Client: The target is a DUF7674 domain-containing protein from Streptomyces: MSTPTWWSELLGASQVLAESDREEVREWRNKPDGEDLVVPTERDEDDVPPLTARLGLLAGAFCKNVPAMPSEERRRVLGVLERIMATESHEDRTAVGTGFLEPLLMAWDEGFDLRLIWGELGRESRSFCLALNEFWGVESPDWMRGE

The starting nanobody, numbered sequentially, is: QVQLVESGGGPVEAGGSLRLSCAASGRTKYIFYVAWFRQAPGKEREFLSVLPWSSSRPSIADSVKGRFTMSRDPAKITVYLQMNGLKPEDTAVYYCAATWRGGYGLVPSEDFYDDWGQGTQVTVSS

Co-folded model of the target and the binder:
């Protein structure tokens, strides 16, 4: 699937994420390591990383920036994710769930303090994370289940 | 696109162990899941295990749980399948596969994977 209609809404929630995505798209198009110069094709909305990979890169940027991110910006990002999880197609919900929410849980496994943002995740987002823990055989702690 | 090359197969006696490797090259940054499958003669491909590319926590199929484990070396673009307690019915060609798509409920489906290695033969003798 090419760039979804909600992509600009997600990037609009955070300048840090928007800048991260621009750099990732630039890298995707140019192939800097060891290749001959590649003249960028004309603007092409389809010349972007695969959607779930693109979302995972944003999730990584999000996790790295959470400690210094203004709480309003953090809530805007999580709010956009929740709107997508609650109102968009099954395909879009699956893409956000496995592309963004799953990497949050992976970061948690690797030391990211997920409690910083858990209370700000919406109900659909939290429900998806609990299902992911079940699938991967991870016991959800009490603070995930208490709400 | 990624290229996947399996290695480490060969003959082994029942009860023995083997460690298979899958070396990935190309646009590996965009891999989401890597999985192991096998195919015995005359059988369909069988899902064995899957690992999210950025994680160290695999999911292992019930049929081999407790005998097989999966891991990845983050310093190298290589995934491993450790096989212990091998039986003659484990004789098969073993394949490494990668996808750039999310969809954890689809991970057992061979159609979910975009890139496949050529396979490595494991032959377990009694």
């Amino acid at each position: 699937m090419s760039t979804p209609t909600w992509w600009s809404e997600l990037l609009g929630a955070s300048q840090v994420l928007a800048e991260s995505d621009r750099e990732e798209v630039r890298e995707w198009r140019n192939k800097p390591d060891g290749e001959d110069l590649v003249v960028p094709t004309e603007r092409d909305e389809d010349d972007v990383p695969p959607l779930t990979a693109r979302l995972g890169l944003l999730a990584g940027a999000f996790c790295k920036n959470v400690p210094a991110m203004p709480s309003e910006e953090r809530r805007r990002v999580l709010g956009v994710l929740e709107r997508i999880m609650a109102t968009e197609s099954h395909e879009d919900r699956t893409a956000v769930g496995t592309g963004f929410l799953e990497p949050l849980l992976m970061a948690w496994d690797e030391g990211f303090d997920l409690r910083l943002i858990w209370g700000e995740l919406g109900r659909e987002s939290r429900s998806f994370c609990l299902a992911l823990n079940e699938f991967w055989g991870v016991e959800s702690p009490d603070w995930m289940r208490g709400e | 696109q990624v290229q996947l090359v399996e290695s480490g197969g060969g003959p082994v006696e029942a009860g023995g162990s083997l460690r298979l490797s899958c070396a990935a090259s190309g646009r590996t940054k965009y891999i989401f899941y890597v999985a192991w499958f096998r195919q015995a003669p005359g059988k369909e491909r069988e899902f064995l295990s899957v690992l999210p590319w950025s994680s160290s926590r695999p999911s292992i199929a019930d049929s081999v749980k407790g005998r097989f484990t999966m891991s990845r070396d983050p310093a190298k673009i290589t995934v491993y399948l450790q096989m212990n307690g091998l039986k003659p019915e484990d004789t098969a060609v073993y394949y490494c596969a990668a996808t750039w798509r999310g969809g954890y409920g689809l991970v057992p489906s061979e159609d979910f994977y975009d890139d496949w290695g050529q396979g490595t033969q494991v032959t377990v003798s009694s």

Consultant: Every structure and binding outcome here is a computed prediction rather than a measurement.

Client: What is the expected effect of tyrosine in place of the binder's Phe32, with aspartate in place of Ser54?

Consultant: It is expected to diminish binding. In CDR1, Tyr32 gains a hydrogen bond to the target's Thr98 backbone but loses phenylalanine's contact with Thr52. Asp54 grazes the target's Glu110, a possible charge conflict. Either substitution could be responsible.

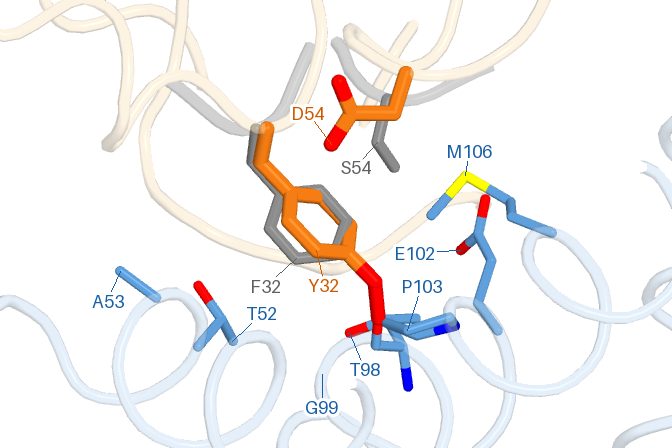
Tyrosine in place of Phe32 and aspartate in place of Ser54, with target Thr52 and Thr98; old side chains are gray, new ones orange and target residues blue. The close-ups each come from a single predicted structure, whose polar contacts are dashed; the text follows the consensus of the predictions, so the two can differ.

Client: With glutamate in place of Gly102, is binding tighter or looser?

Consultant: Far looser, by prediction. This CDR3 glycine hydrogen-bonds through its backbone to the target's Thr52, while the mutant has no reliable pose. A charged side chain probably fits poorly at such close quarters.

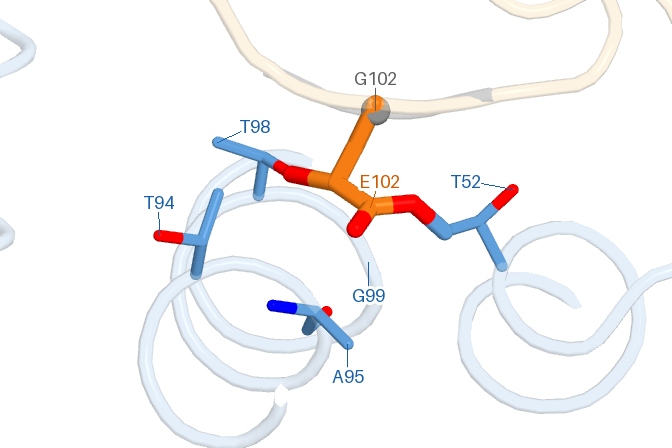
Glutamate in place of Gly102, with target Thr52, Ala95 and Thr98.

Client: Would you keep or drop arginine in place of Ser59?

Consultant: Keep it as the new parent; predicted binding improves. In CDR2, serine touches only the target's Trp136. Arginine also lies against Phe135 and hydrogen-bonds to its backbone, so its reach and polar tip probably both help.

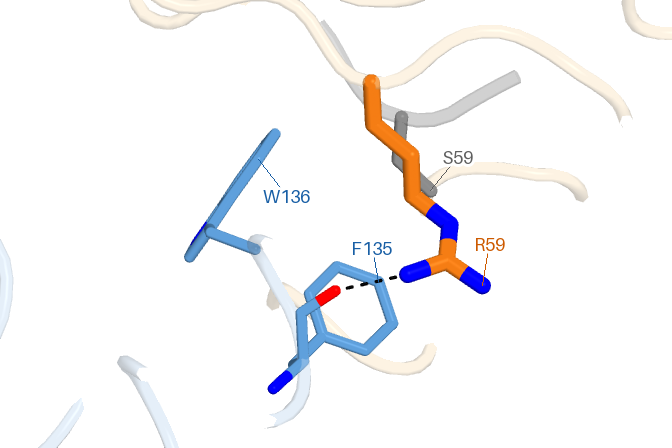
Arginine in place of Ser59, with target Phe135 and Trp136.

Client: Is binding stronger or weaker with phenylalanine in place of Arg101?

Consultant: About equal in the model, so the parent stays. The CDR3 arginine only brushes the target's Thr52. Phenylalanine rests on Pro50, without evident benefit.

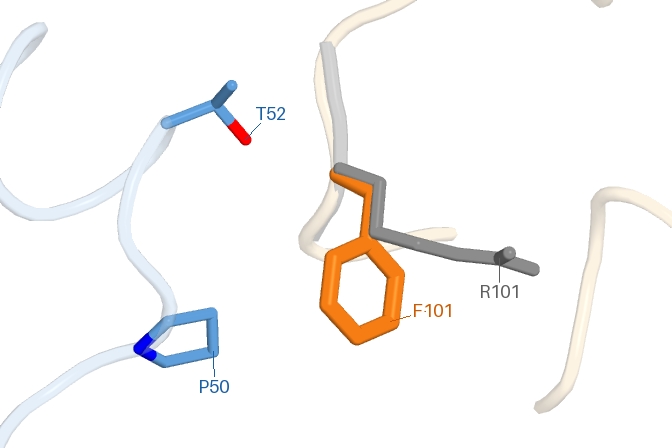
Phenylalanine in place of Arg101, with target Pro50 and Thr52.

Client: What should I expect from methionine in place of Arg57 and aspartate in place of Tyr104?

Consultant: Greatly diminished predicted binding. Met57 still touches the target's Val138 but cannot form arginine's salt bridge to Asp109. Tyr104, in CDR3, covers the target's Thr98, Phe128, Leu132, Phe135 and Trp136, whereas aspartate finds no lasting contact. A charge likely suits that hydrophobic patch poorly, though both losses may matter.

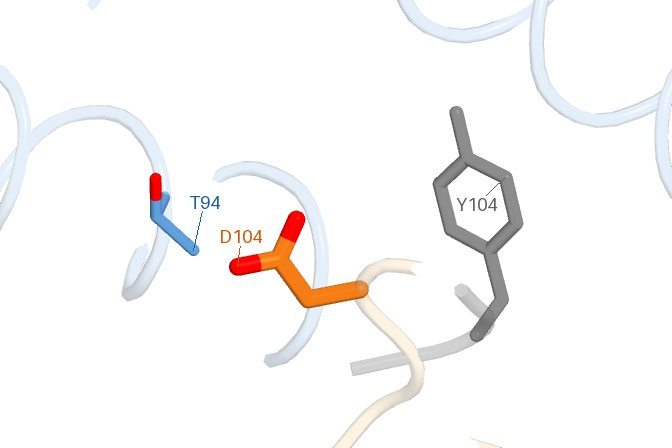
Aspartate in place of Tyr104, with target Thr94 and the old binder overlaid on the new pose.

Client: Tighter or looser with phenylalanine in place of Tyr30 and isoleucine in place of Val50?

Consultant: Predicted to be looser. Position 30 still meets the target's Trp28, Pro49 and Leu57, and position 50 still meets Trp136. The contacts do not explain the decline.

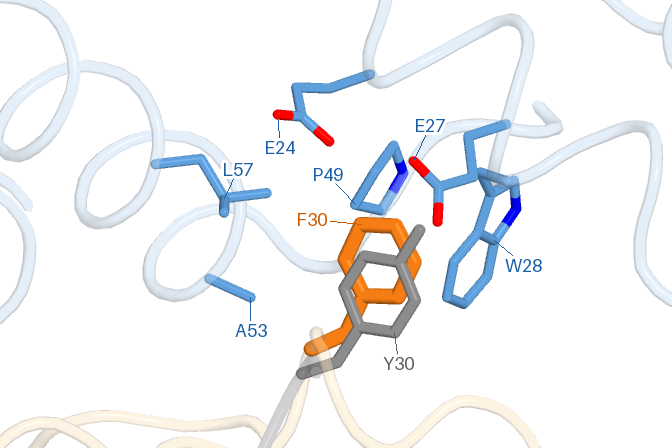
Phenylalanine in place of Tyr30, with target Trp28, Pro49 and Leu57.

Client: Keep or drop arginine in place of Ser56?

Consultant: Either way; predicted binding hardly shifts, and the parent stays. Serine's hydrogen bonds to the target's Glu110 give way to one with the Asp109 backbone, apparently an even trade.

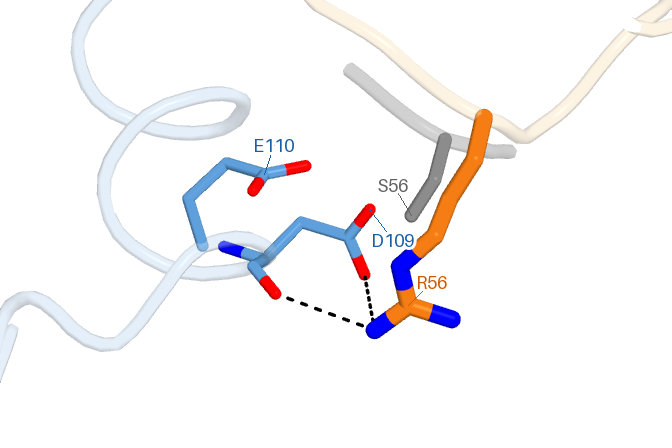
Arginine in place of Ser56, with target Asp109 and Glu110.

Client: Stronger or weaker with arginine in place of Ser55 and tyrosine in place of Gly102?

Consultant: Weaker, as modelled. Arg55 turns serine's hydrogen bond with the target's Asp109 into a salt bridge, but the binder's Arg57 loses its own bridge there. Tyr102 lies against the target's Thr52, Thr94, Ala95 and Thr98 without glycine's backbone hydrogen bond. The added contact may not repay these losses.

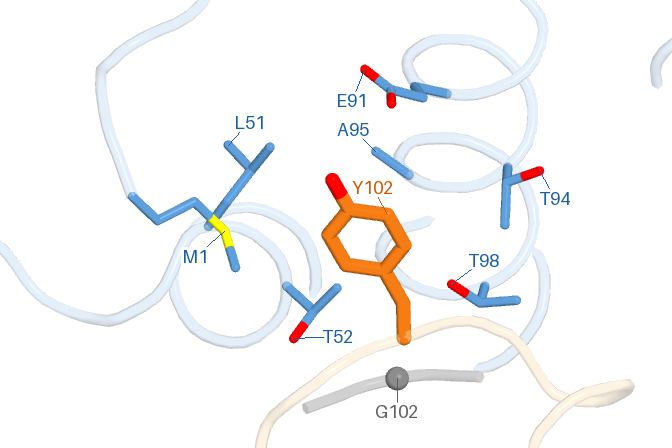
Tyrosine in place of Gly102, with target Thr52, Thr94, Ala95 and Thr98.

Client: What is the expected effect of histidine in place of Phe32 and isoleucine in place of Pro52?

Consultant: It is expected to enhance binding, and this mutant becomes the parent. His32 gives up some of phenylalanine's packing but hydrogen-bonds to the target's Glu102 and Thr98 backbone. Ile52 keeps proline's contacts with Met106 and Trp136 and adds Glu102. A small polar ring may suit the acidic neighbor, but the credit cannot be divided.

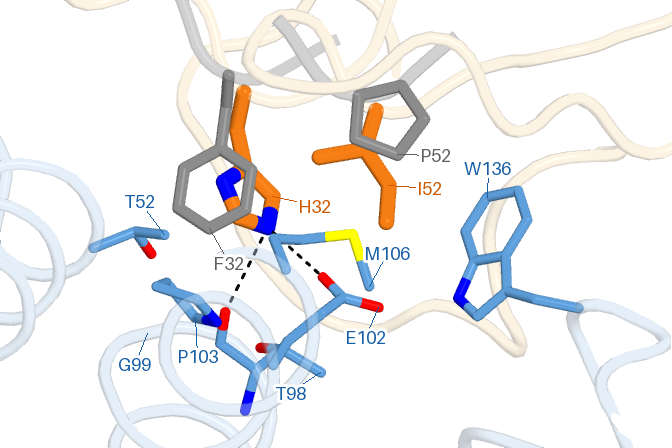
Histidine in place of Phe32 and isoleucine in place of Pro52, with target Thr98, Glu102, Met106 and Trp136.

Client: Tighter or looser with phenylalanine in place of His32 and serine in place of Arg59?

Consultant: Much looser, the prediction says. Phe32 touches only the target's Pro103, and Ser59 only Trp136. The hydrogen bonds from both positions disappear, which plausibly explains the fall.

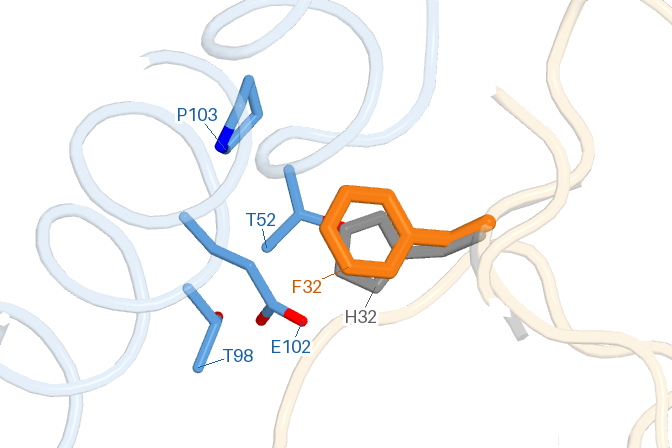
Phenylalanine in place of His32, with target Thr98, Glu102 and Pro103.

Client: Keep or drop alanine in place of Gly26 with isoleucine in place of Arg101?

Consultant: Drop it; predicted binding suffers. Ala26, in CDR1, loses a faint contact with the target's Asp33, and Ile101 skims Thr52 as arginine does. Such small differences leave the result unexplained.

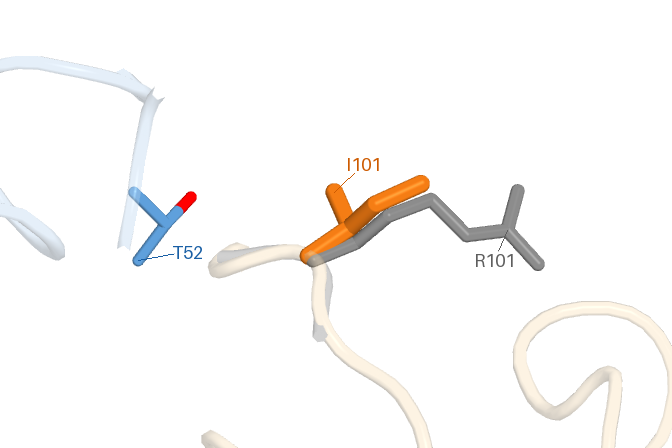
Isoleucine in place of Arg101, with target Thr52.

Client: Stronger or weaker with phenylalanine in place of His32 and leucine in place of Gly105?

Consultant: Computed to be weaker. Leu105 reaches the target's Phe135, where glycine has no stable contact. Phe32 meets Thr98 and Pro103 but forfeits histidine's hydrogen bonds. That again points toward histidine, although leucine could also carry a cost.

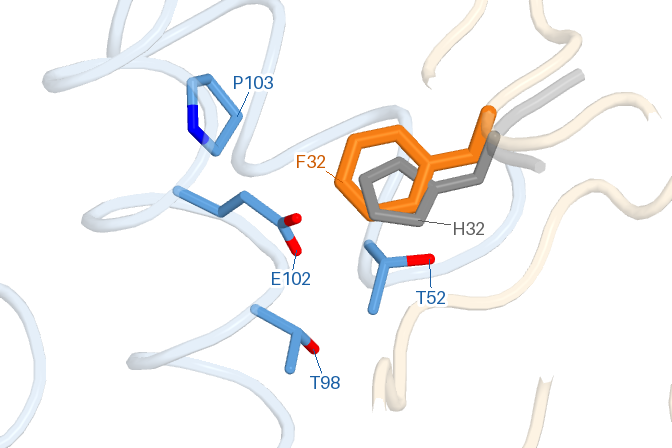
Phenylalanine in place of His32, with target Thr52, Thr98, Glu102 and Pro103.

Client: What should I expect from isoleucine in place of Arg27 and leucine in place of Gly102?

Consultant: Sharply diminished binding in the model. Arg27 hydrogen-bonds to the target's Trp28 backbone and touches Trp28, Pro32 and Asp33; isoleucine meets only Glu35. Leu102 contacts Thr52, Ala95 and Thr98 but loses the backbone hydrogen bond. Every replacement of Gly102 so far accompanies a decline, suggesting this spot favors no side chain.

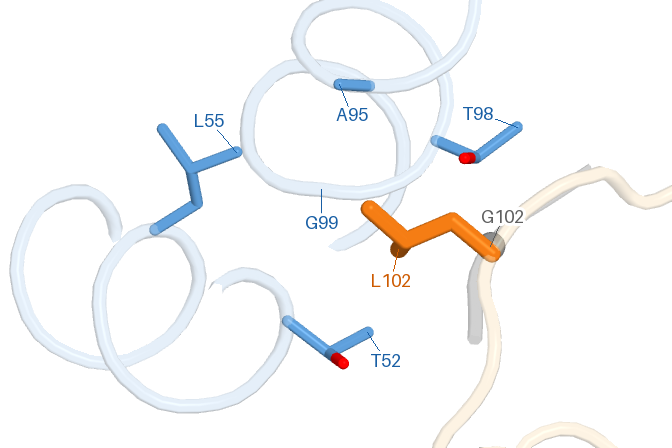
Leucine in place of Gly102, with target Thr52, Ala95 and Thr98.

Client: Tighter or looser with arginine in place of Leu51 and lysine in place of Pro58?

Consultant: Predicted to be tighter, making this the parent. Both CDR2 positions only graze the target's Trp136, before and after. Elsewhere, the binder's Tyr30 gains a hydrogen bond to Glu24 and contact with Pro50. Added positive charge may complement this acidic target, but local contacts offer no explanation.

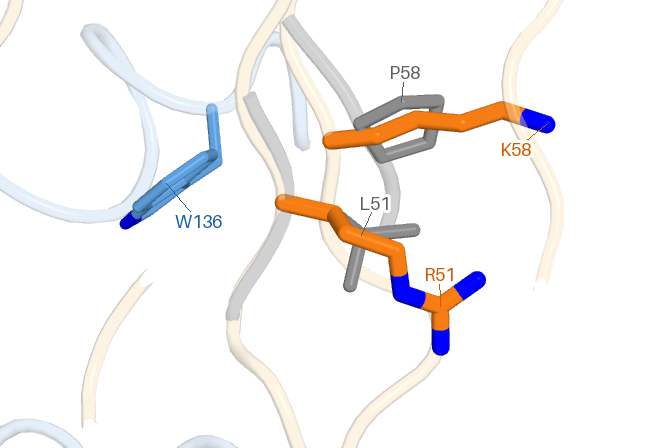
Arginine in place of Leu51 and lysine in place of Pro58, with target Trp136.

Client: Keep or drop lysine in place of Arg101?

Consultant: Either way; modelled binding is about the same, so the parent stands. Lysine preserves the charge and the glancing contact with the target's Thr52.

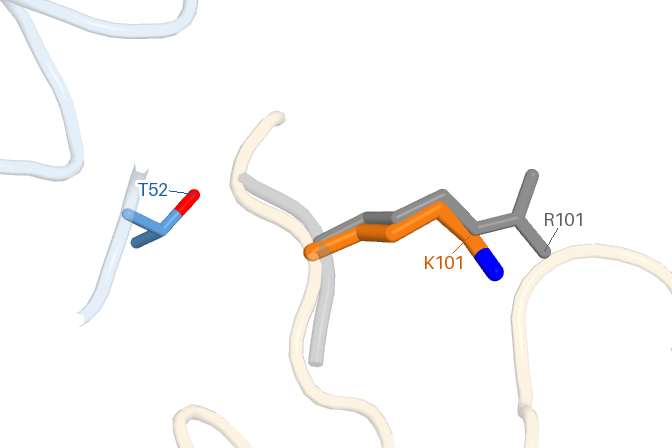
Lysine in place of Arg101, with target Thr52.

Client: Stronger or weaker with valine in place of Arg27 and isoleucine in place of Tyr104?

Consultant: Neither; predicted binding is about equal, and the parent remains. Val27 loses arginine's contacts, including hydrogen bonds to the target's Trp28, Lys31 and Pro32 backbones, so these seem dispensable. Ile104 loses Phe128 but retains Leu132 and Phe135, suggesting that a hydrophobic side chain matters more there than a ring.

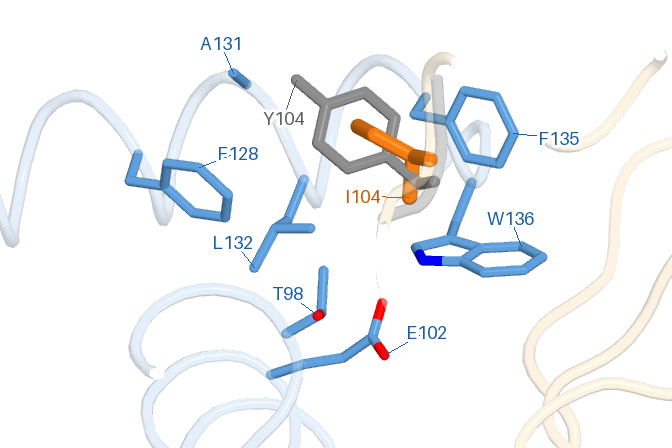
Isoleucine in place of Tyr104, with target Phe128, Leu132 and Phe135.

Client: Which design is best overall?

Consultant: The current parent, carrying His32, Arg51, Ile52, Lys58 and Arg59. It is predicted to bind far better than the start, with a confidently modelled interface: QVQLVESGGGPVEAGGSLRLSCAASGRTKYIHYVAWFRQAPGKEREFLSVRIWSSSRKRIADSVKGRFTMSRDPAKITVYLQMNGLKPEDTAVYYCAATWRGGYGLVPSEDFYDDWGQGTQVTVSS

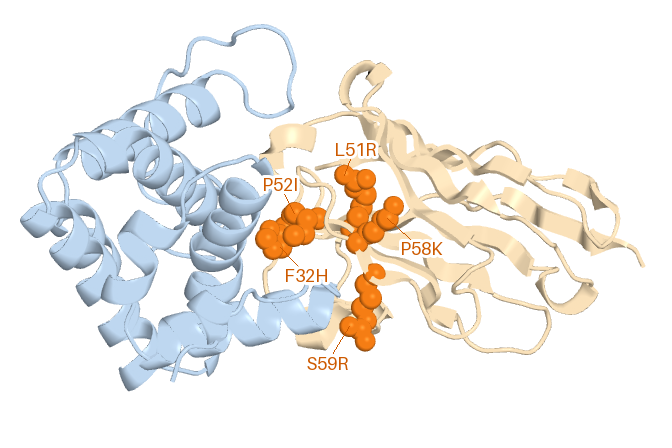
The whole final complex, target pale blue and binder pale orange, with side chains that differ from the start as orange spheres.

Client: What does this target want from a binder?

Consultant: The predictions favor hydrophobic cover of its Met106, Leu132, Phe135 and Trp136, supplied by the binder's Val50, Ile52 and Tyr104, with Arg59 reaching the Phe135 backbone. They favor polar partners for its acidic residues: Lys29 and Tyr30 for Glu24, His32 and Tyr33 for Glu102, and Arg57 for Asp109. Binder Gly102 and Gly103 bring backbone hydrogen bonds to the target's Thr52 and Thr98, while Arg51 and Lys58 are favored as a pair.

Binder positions 27, 56 and 101 appear to tolerate some variation. The predictions argue against a side chain at 102 and, less certainly because those substitutions come paired, against aspartate at 104 or trading away His32.